# Designing a minibinder for UPF0102 protein H6739_17120

The target is the bacterial UPF0102 protein H6739_17120.

Target sequence: MPSARRRAAYRAGLDAEERVAEHLEAAGWRIIARRWRGGRGELDLIARDGSRLRFVEVKLRQPGDPVGLECVSGHKLRRLRSAAEAFLMGYDGPLREACLMVALVEPGPDGVAIHLLDDPD

Starting binder sequence: MNENIDVEEFVKKLSNKSFLQKQVAKKLVLRLVKKDEEVKKELSKFLSSGSISEEEAKKLIDVLKKYGSEDSEEVLKIIFE

Backbone model:
């Protein structure tokens, strides 16, 4: 029972990640990495648009969850920032701007709704 | 290169950047000075901290002026934007 629920949650996370990747691609981003590990964390997606980078954490929104960046704990944000920093250290491509992004995925009547939240900090 | 760079404004602008945008600035400066290992070590030390002192800003500005190229001006645009 716990492993079945854990597997279901894992698969739902993968589906949400695919929806976000499709959403970003439709908006002109190229997905250049998935589930990238570095520093002390993991980035669900890394997207590039020319010289702009987005380090993306995909989060399934549950009923009652916050709609802003507070949906991700400060501890989690620090890990995401650490992973993004590690990626940048080895990145040789075009670069002018980089930002951490949380993609909130909300199930709805016509599929999923995706809300993109850039980390200003 | 703009020789009238205000150190106080530079520190303020860079300090107001997000953590990742500071790392982008660091990365771009390190790309610019890649052949000069002494300068590279100096800049890497100061960019490791979460803040930038006025002394460190002066050193960074001096490096950007020394390399007075399109790449240096691009780095300045990124910092001052």
């Amino acid at each position: 029972m716990p492993s079945a629920r854990r597997r279901a949650a894992y698969r739902a996370g993968l589906d949400a990640e695919e929806r976000v990747a499709e959403h970003l691609e439709a908006a002109g981003w190229r997905i250049i990495a998935r589930r990238w590990r570095g520093g002390r964390g993991e980035l669900d997606l890394i997207a590039r648009d020319g010289s702009r980078l987005r380090f993306v954490e995909v989060k399934l929104r549950q009923p009652g969850d916050p709609v802003g960046l507070e949906c991700v704990s400060g501890h989690k944000l620090r890990r995401l920032r650490s992973a993004a920093e590690a990626f940048l250290m080895g990145y040789d491509g075009p670069l002018r701007e980089a930002c951490l992004m949380v993609a909130l995925v909300e199930p709805g009547p016509d599929g999923v709704a995706i809300h993109l939240l850039d980390d200003p900090d | 290169m703009n020789e009238n760079i205000d150190v106080e404004e530079f520190v303020k602008k860079l300090s107001n950047k997000s953590f990742l945008q500071k790392q982008v600035a660091k990365k771009l400066v390190l790309r610019l000075v890649k052949k000069d290992e002494e300068v590279k070590k100096e800049l890497s030390k100061f960019l490791s901290s979460g803040s930038i002192s006025e002394e460190e800003a002066k050193k960074l500005i001096d490096v950007l002026k020394k390399y007075g190229s399109e790449d240096s001006e691009e780095v300045l645009k990124i910092i001052f934007e």

All structures and shifts in binding described here are computed predictions, with no measurement to confirm them.

## 1. Leu28Val and Arg31Asn

Do Leu28Val and Arg31Asn make the starting design, our first baseline, a weaker binder?

Prediction: Yes, much weaker. On binder helix 2, Arg31 hydrogen-bonds to the backbone of target Tyr91 and Gly93 and rests against Asp92. Asparagine loses these loop contacts, probably for lack of reach. Binder residue 28 only grazes target Leu95 either way.

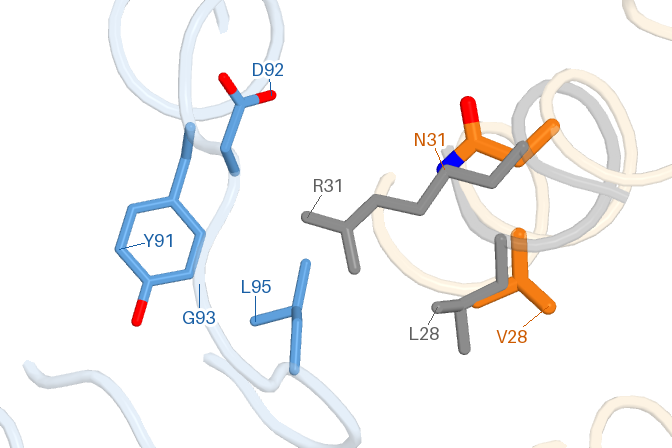
Arg31Asn and Leu28Val, old side chains gray and new orange, with target Tyr91, Asp92, Gly93 and Leu95 in blue. Throughout, dashed lines are the polar contacts of just the one model drawn; the text follows the consensus of the predictions, so the two can differ.

## 2. Gln23Asp and Glu74Tyr

Do Gln23Asp and Glu74Tyr weaken binding?

Prediction: Yes, they do. Binder residue 23 still touches target Glu85, but now brings a like charge. On binder helix 5, Tyr74 trades a salt bridge with target Arg96 for a hydrogen bond to its backbone. Both changes plausibly worsen the charge match.

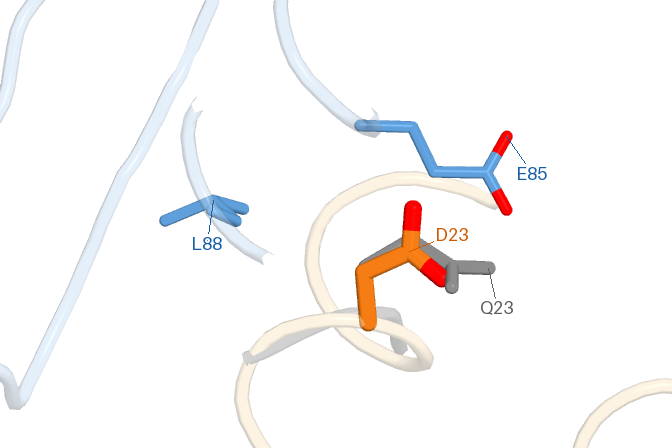
Gln23Asp beside target Glu85 and Leu88.

## 3. Val24Ala and Glu81Val

Are Val24Ala and Glu81Val enhancing, neutral or detrimental for affinity?

Prediction: Strongly detrimental, with no reliable bound arrangement. In the baseline, Val24 nestles against target Leu95, Arg96 and Ala98, while the binder's terminal Glu81 pairs with that arginine. Alanine may underfill the site, and valine cannot form a salt bridge.

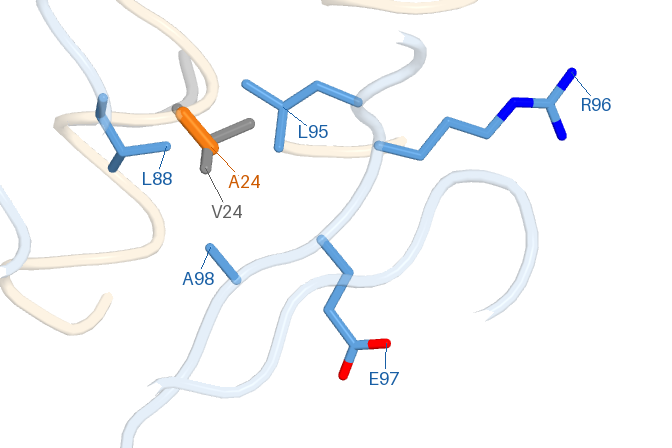
Val24Ala with target Leu95, Arg96 and Ala98.

## 4. Phe19Tyr and Val24Asp

Is binding gained or reduced with Phe19Tyr and Val24Asp?

Prediction: Greatly reduced, and the binder cannot be placed with confidence. Baseline Phe19 lies against target Arg81 and Glu85. Burying aspartate's charge near target Leu95 seems costlier than adding a hydroxyl to that ring, but neither change is tested alone.

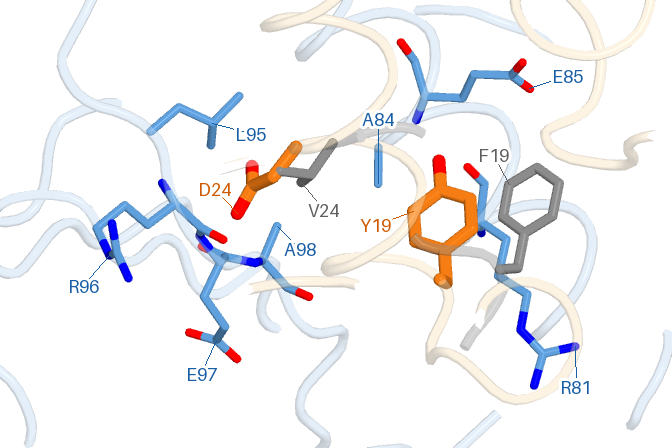
Val24Asp and Phe19Tyr laid onto the baseline pose, near target Arg81, Glu85, Leu95 and Ala98.

## 5. Lys27Arg and Leu28Met

Do Lys27Arg and Leu28Met make this a weaker binder?

Prediction: Yes, far weaker. Binder Lys27 hydrogen-bonds to the backbone of target Leu88, Met89 and Tyr91. Arginine bonds to target Tyr91 and Gly93, perhaps competing with binder Arg31, which loses its Tyr91 bond. Binder Met28 makes only glancing contact, and Ser18 and Gln23 lose their packing.

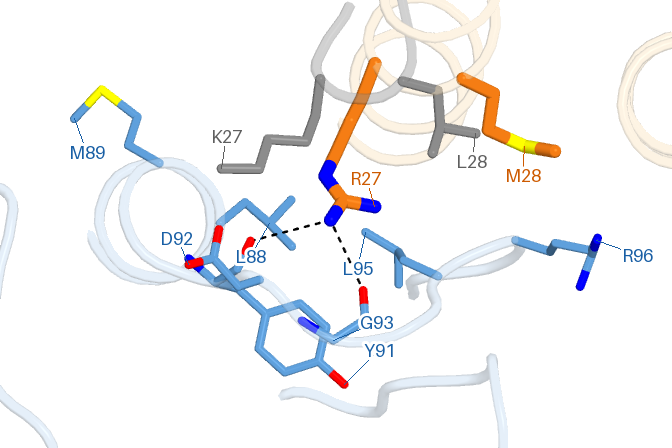
Lys27Arg and Leu28Met with target Leu88, Met89, Tyr91, Gly93 and Leu95.

## 6. Arg31Lys and Ser44Lys

Do Arg31Lys and Ser44Lys weaken binding?

Prediction: Yes, severely. Binder Lys31 stays positive yet lets go of the target loop, suggesting that arginine's branched hydrogen-bonding tip matters beyond its charge. Binder Val24 and Lys27 also lose some packing. Residue 44, on binder helix 3, has no lasting target contact in either form.

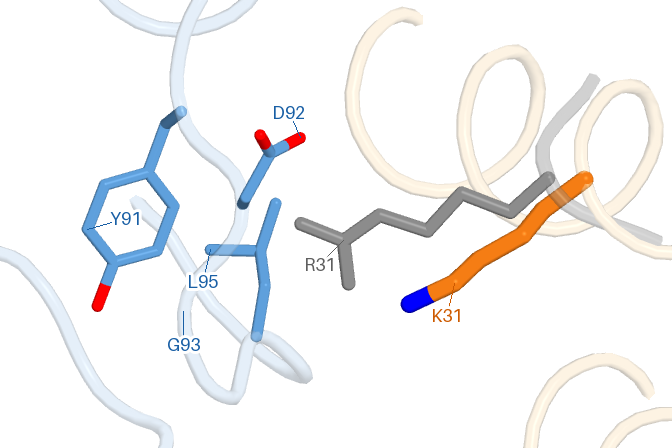
Arg31Lys beside target Tyr91, Asp92 and Gly93.

## 7. Ser18Thr and Leu28Phe

How would you classify Ser18Thr with Leu28Phe: enhancing, neutral or detrimental?

Prediction: Detrimental. Binder Ser18, in a loop, sits against target Asp121, which threonine only brushes. Binder Phe28 gains packing with target Leu95, but Val24, Lys27 and Arg31 all give up contacts, so the added bulk may unsettle helix 2.

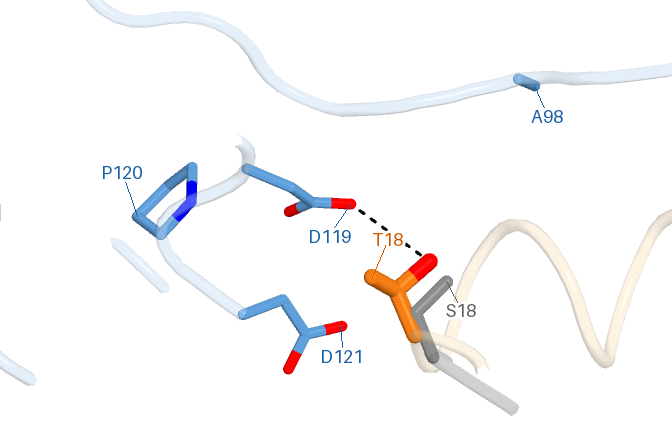
Ser18Thr near target Asp119, Pro120 and Asp121.

## 8. Ser18Tyr and Leu20His

Is binding gained or reduced with Ser18Tyr and Leu20His?

Prediction: Sharply reduced. Binder Leu20 fits among target Phe55, Ala84, Cys99 and Leu100. Histidine picks up target Ala98 but loses Phe55 and Ala84, and is probably too polar for this hydrophobic patch. Binder Tyr18 still meets target Asp121, while binder Phe19 leaves target Glu85.

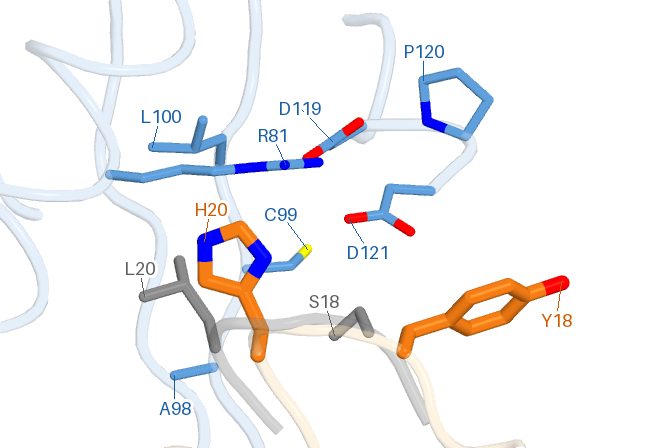
Leu20His and Ser18Tyr with target Ala98, Cys99, Leu100 and Asp121.

## 9. Leu28Tyr and Arg31Glu

Is the binder weaker with Leu28Tyr and Arg31Glu?

Prediction: Yes, weaker. Binder Glu31, lacking arginine's hydrogen-bond donors, releases the target loop, and Val24 and Lys27 shed contacts too. A new hydrogen bond from binder Tyr28 to the backbone of target Leu95 apparently cannot compensate.

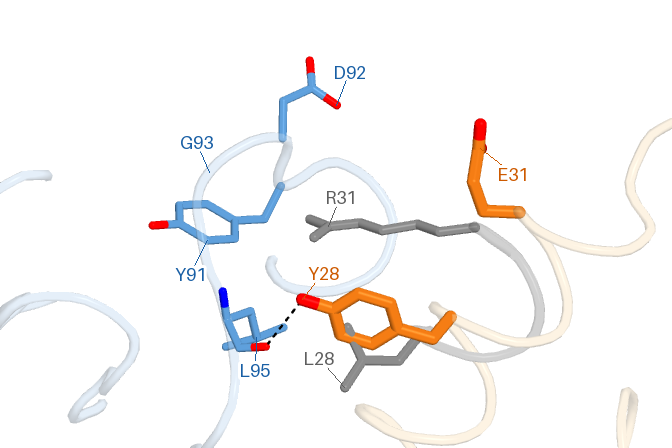
Arg31Glu and Leu28Tyr beside target Tyr91, Asp92, Gly93 and Leu95.

## 10. Gln21Arg and Ile78Asp

Do Gln21Arg and Ile78Asp weaken binding?

Prediction: Yes, greatly. Binder Gln21 touches target Glu97 and hydrogen-bonds to the backbone of Arg96 and Ala98. Arginine keeps none of this, perhaps because the site needs an amide that both donates and accepts. Binder Asp78, despite its complementary charge, only skims target Arg96, where isoleucine packs.

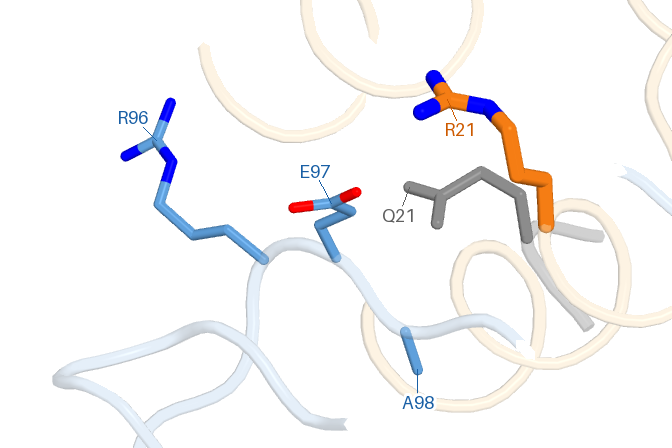
Gln21Arg with target Arg96, Glu97 and Ala98.

## 11. Lys27Gln and Ser48Glu

Is the effect of Lys27Gln and Ser48Glu on affinity enhancing, neutral or detrimental?

Prediction: Enhancing. Binder Gln27 lies against target Leu88 and Met89 without lysine's backbone hydrogen bonds, and binder residue 48 has no stable target contact before or after. The contacts do not readily explain the gain. Both changes enter the baseline.

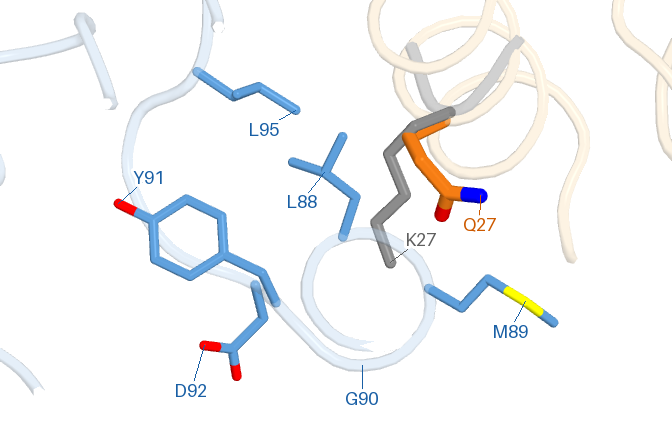
Lys27Gln near target Leu88, Met89 and Tyr91.

## 12. Gln21Met and Gln23Tyr

Is binding gained or reduced with Gln21Met and Gln23Tyr?

Prediction: Reduced. Binder Met21 still touches target Glu97, but the hydrogen bond to the Ala98 backbone goes with the amide. Binder Tyr23 stays against target Glu85 and may crowd binder Lys26, whose baseline salt bridge to that glutamate disappears.

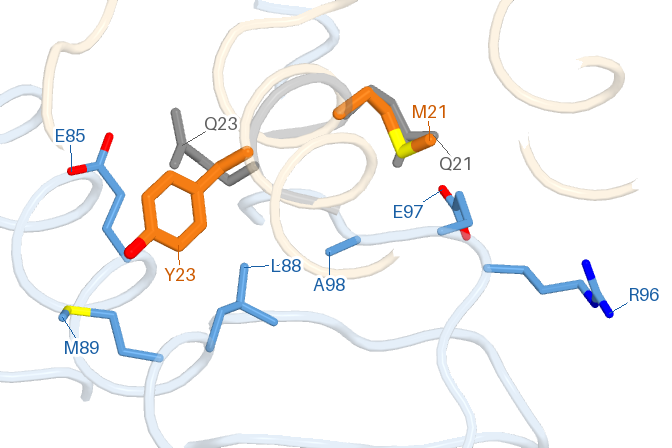
Gln21Met and Gln23Tyr with target Glu85, Glu97 and Ala98.

## 13. Leu28Tyr and Ile78Trp

Do Leu28Tyr and Ile78Trp make a weaker binder?

Prediction: Yes, much weaker, with no trustworthy model of the complex. Tryptophan may be too large for the place binder Ile78 occupies against target Arg96. Binder Tyr28 is accommodated in variant 9, though it could still contribute here.

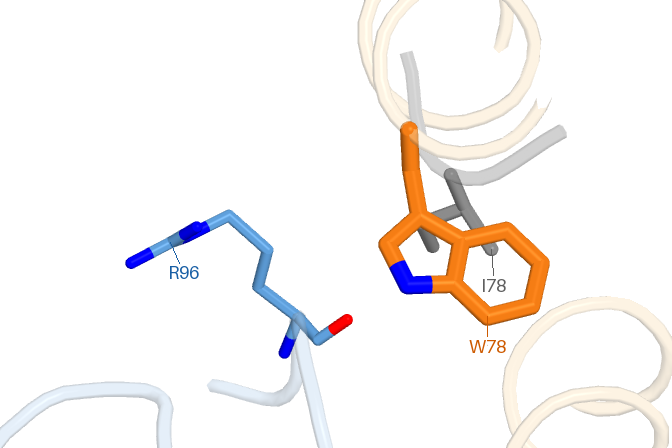
Ile78Trp beside target Arg96.

## 14. Val24Phe and Lys26Tyr

Do Val24Phe and Lys26Tyr weaken binding?

Prediction: Yes, drastically, leaving the binder's placement uncertain. Phenylalanine probably overfills valine's site by target Leu95 and Arg96, and tyrosine lacks the charge that pairs binder Lys26 with target Glu85.

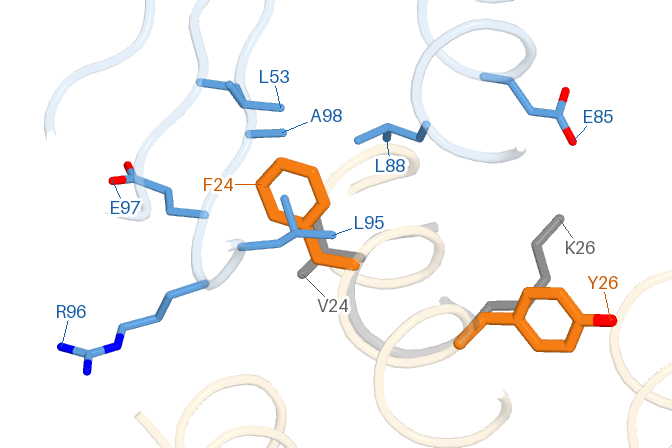
Val24Phe and Lys26Tyr laid onto the baseline pose, near target Glu85, Leu95 and Arg96.

## 15. Gln27Glu and Glu74Gln

Would you call Gln27Glu with Glu74Gln enhancing, neutral or detrimental?

Prediction: About neutral. Binder Glu27 adds contact with target Leu95, while binder Gln74 replaces the salt bridge to target Arg96 with hydrogen bonds. Binder Leu20 and Gln21 lose contacts, so gains and losses may cancel. The baseline stays.

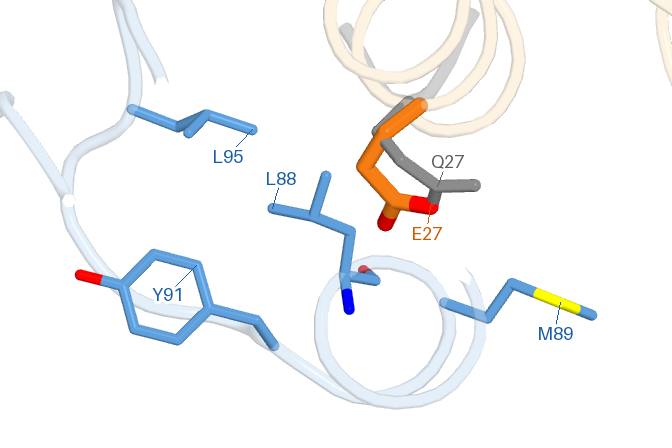
Gln27Glu with target Leu88, Met89 and Leu95.

## 16. Arg31Lys and Glu70Ser

Is binding gained or reduced with Arg31Lys and Glu70Ser?

Prediction: Heavily reduced. Binder Lys31 merely brushes target Asp92, and the backbone bonds to Tyr91 and Gly93 vanish. Binder residue 70 never engages the target steadily, so losing arginine is the likelier cause, as in variant 6.

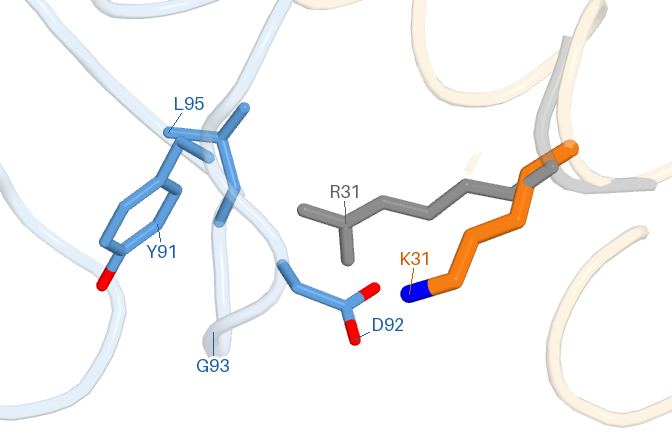
Arg31Lys near target Tyr91, Asp92 and Gly93.

## 17. Leu30Lys and Lys77Glu

Do Leu30Lys and Lys77Glu make this a weaker binder?

Prediction: No, a stronger one. Neither position holds the target in the baseline. Binder Lys30 still does not, but Glu77, on binder helix 5, forms a salt bridge with target Arg96. That charge reversal plausibly explains the gain, though it is not tested alone. Both changes are kept.

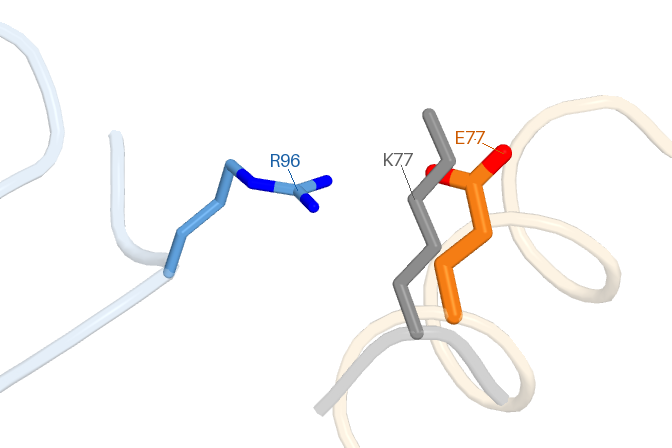
Lys77Glu beside target Arg96.

## What this target wants

The best design carries Lys27Gln, Leu30Lys, Ser48Glu and Lys77Glu, and is predicted to bind far better than the start.

Final binder sequence: MNENIDVEEFVKKLSNKSFLQKQVAKQLVKRLVKKDEEVKKELSKFLESGSISEEEAKKLIDVLKKYGSEDSEEVLEIIFE

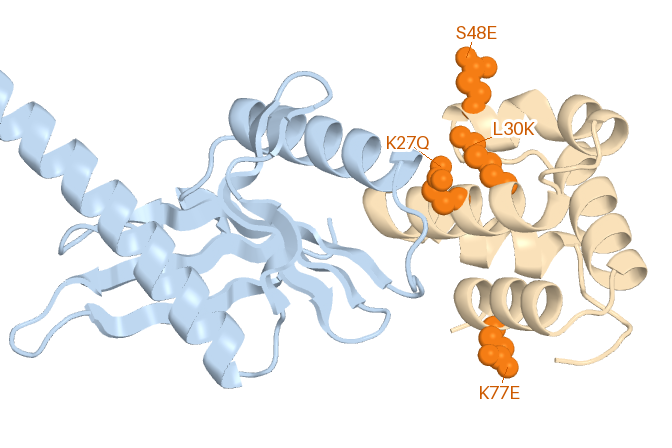
The final complex, target pale blue and binder pale orange, with side chains that differ from the start as orange spheres.

Because the changes come in pairs, preferences at single positions are inferences. Along binder helix 2, the predictions favor hydrophobic side chains of fitting size: Leu20 by target Phe55 and Leu100, and Val24 by target Leu95, with binder Phe19 alongside. They also favor side chains that hydrogen-bond to target backbone: binder Gln21 to target Arg96 and Ala98, binder Arg31 to target Tyr91 and Gly93, and, in the final model, binder Gln27 to target Leu88.

Around this core, they favor complementary charges. Binder Lys26 meets target Glu85, while binder Glu74 and Glu77 pair with target Arg96, supported by binder Ile78.

On the binder, the predictions argue against replacing Arg31, even with lysine, or removing the amide at 21. They also disfavor a polar residue at 20, an acid at 23, arginine at 27, extra bulk at 18 or 28, and resizing or charging Val24 or Ile78.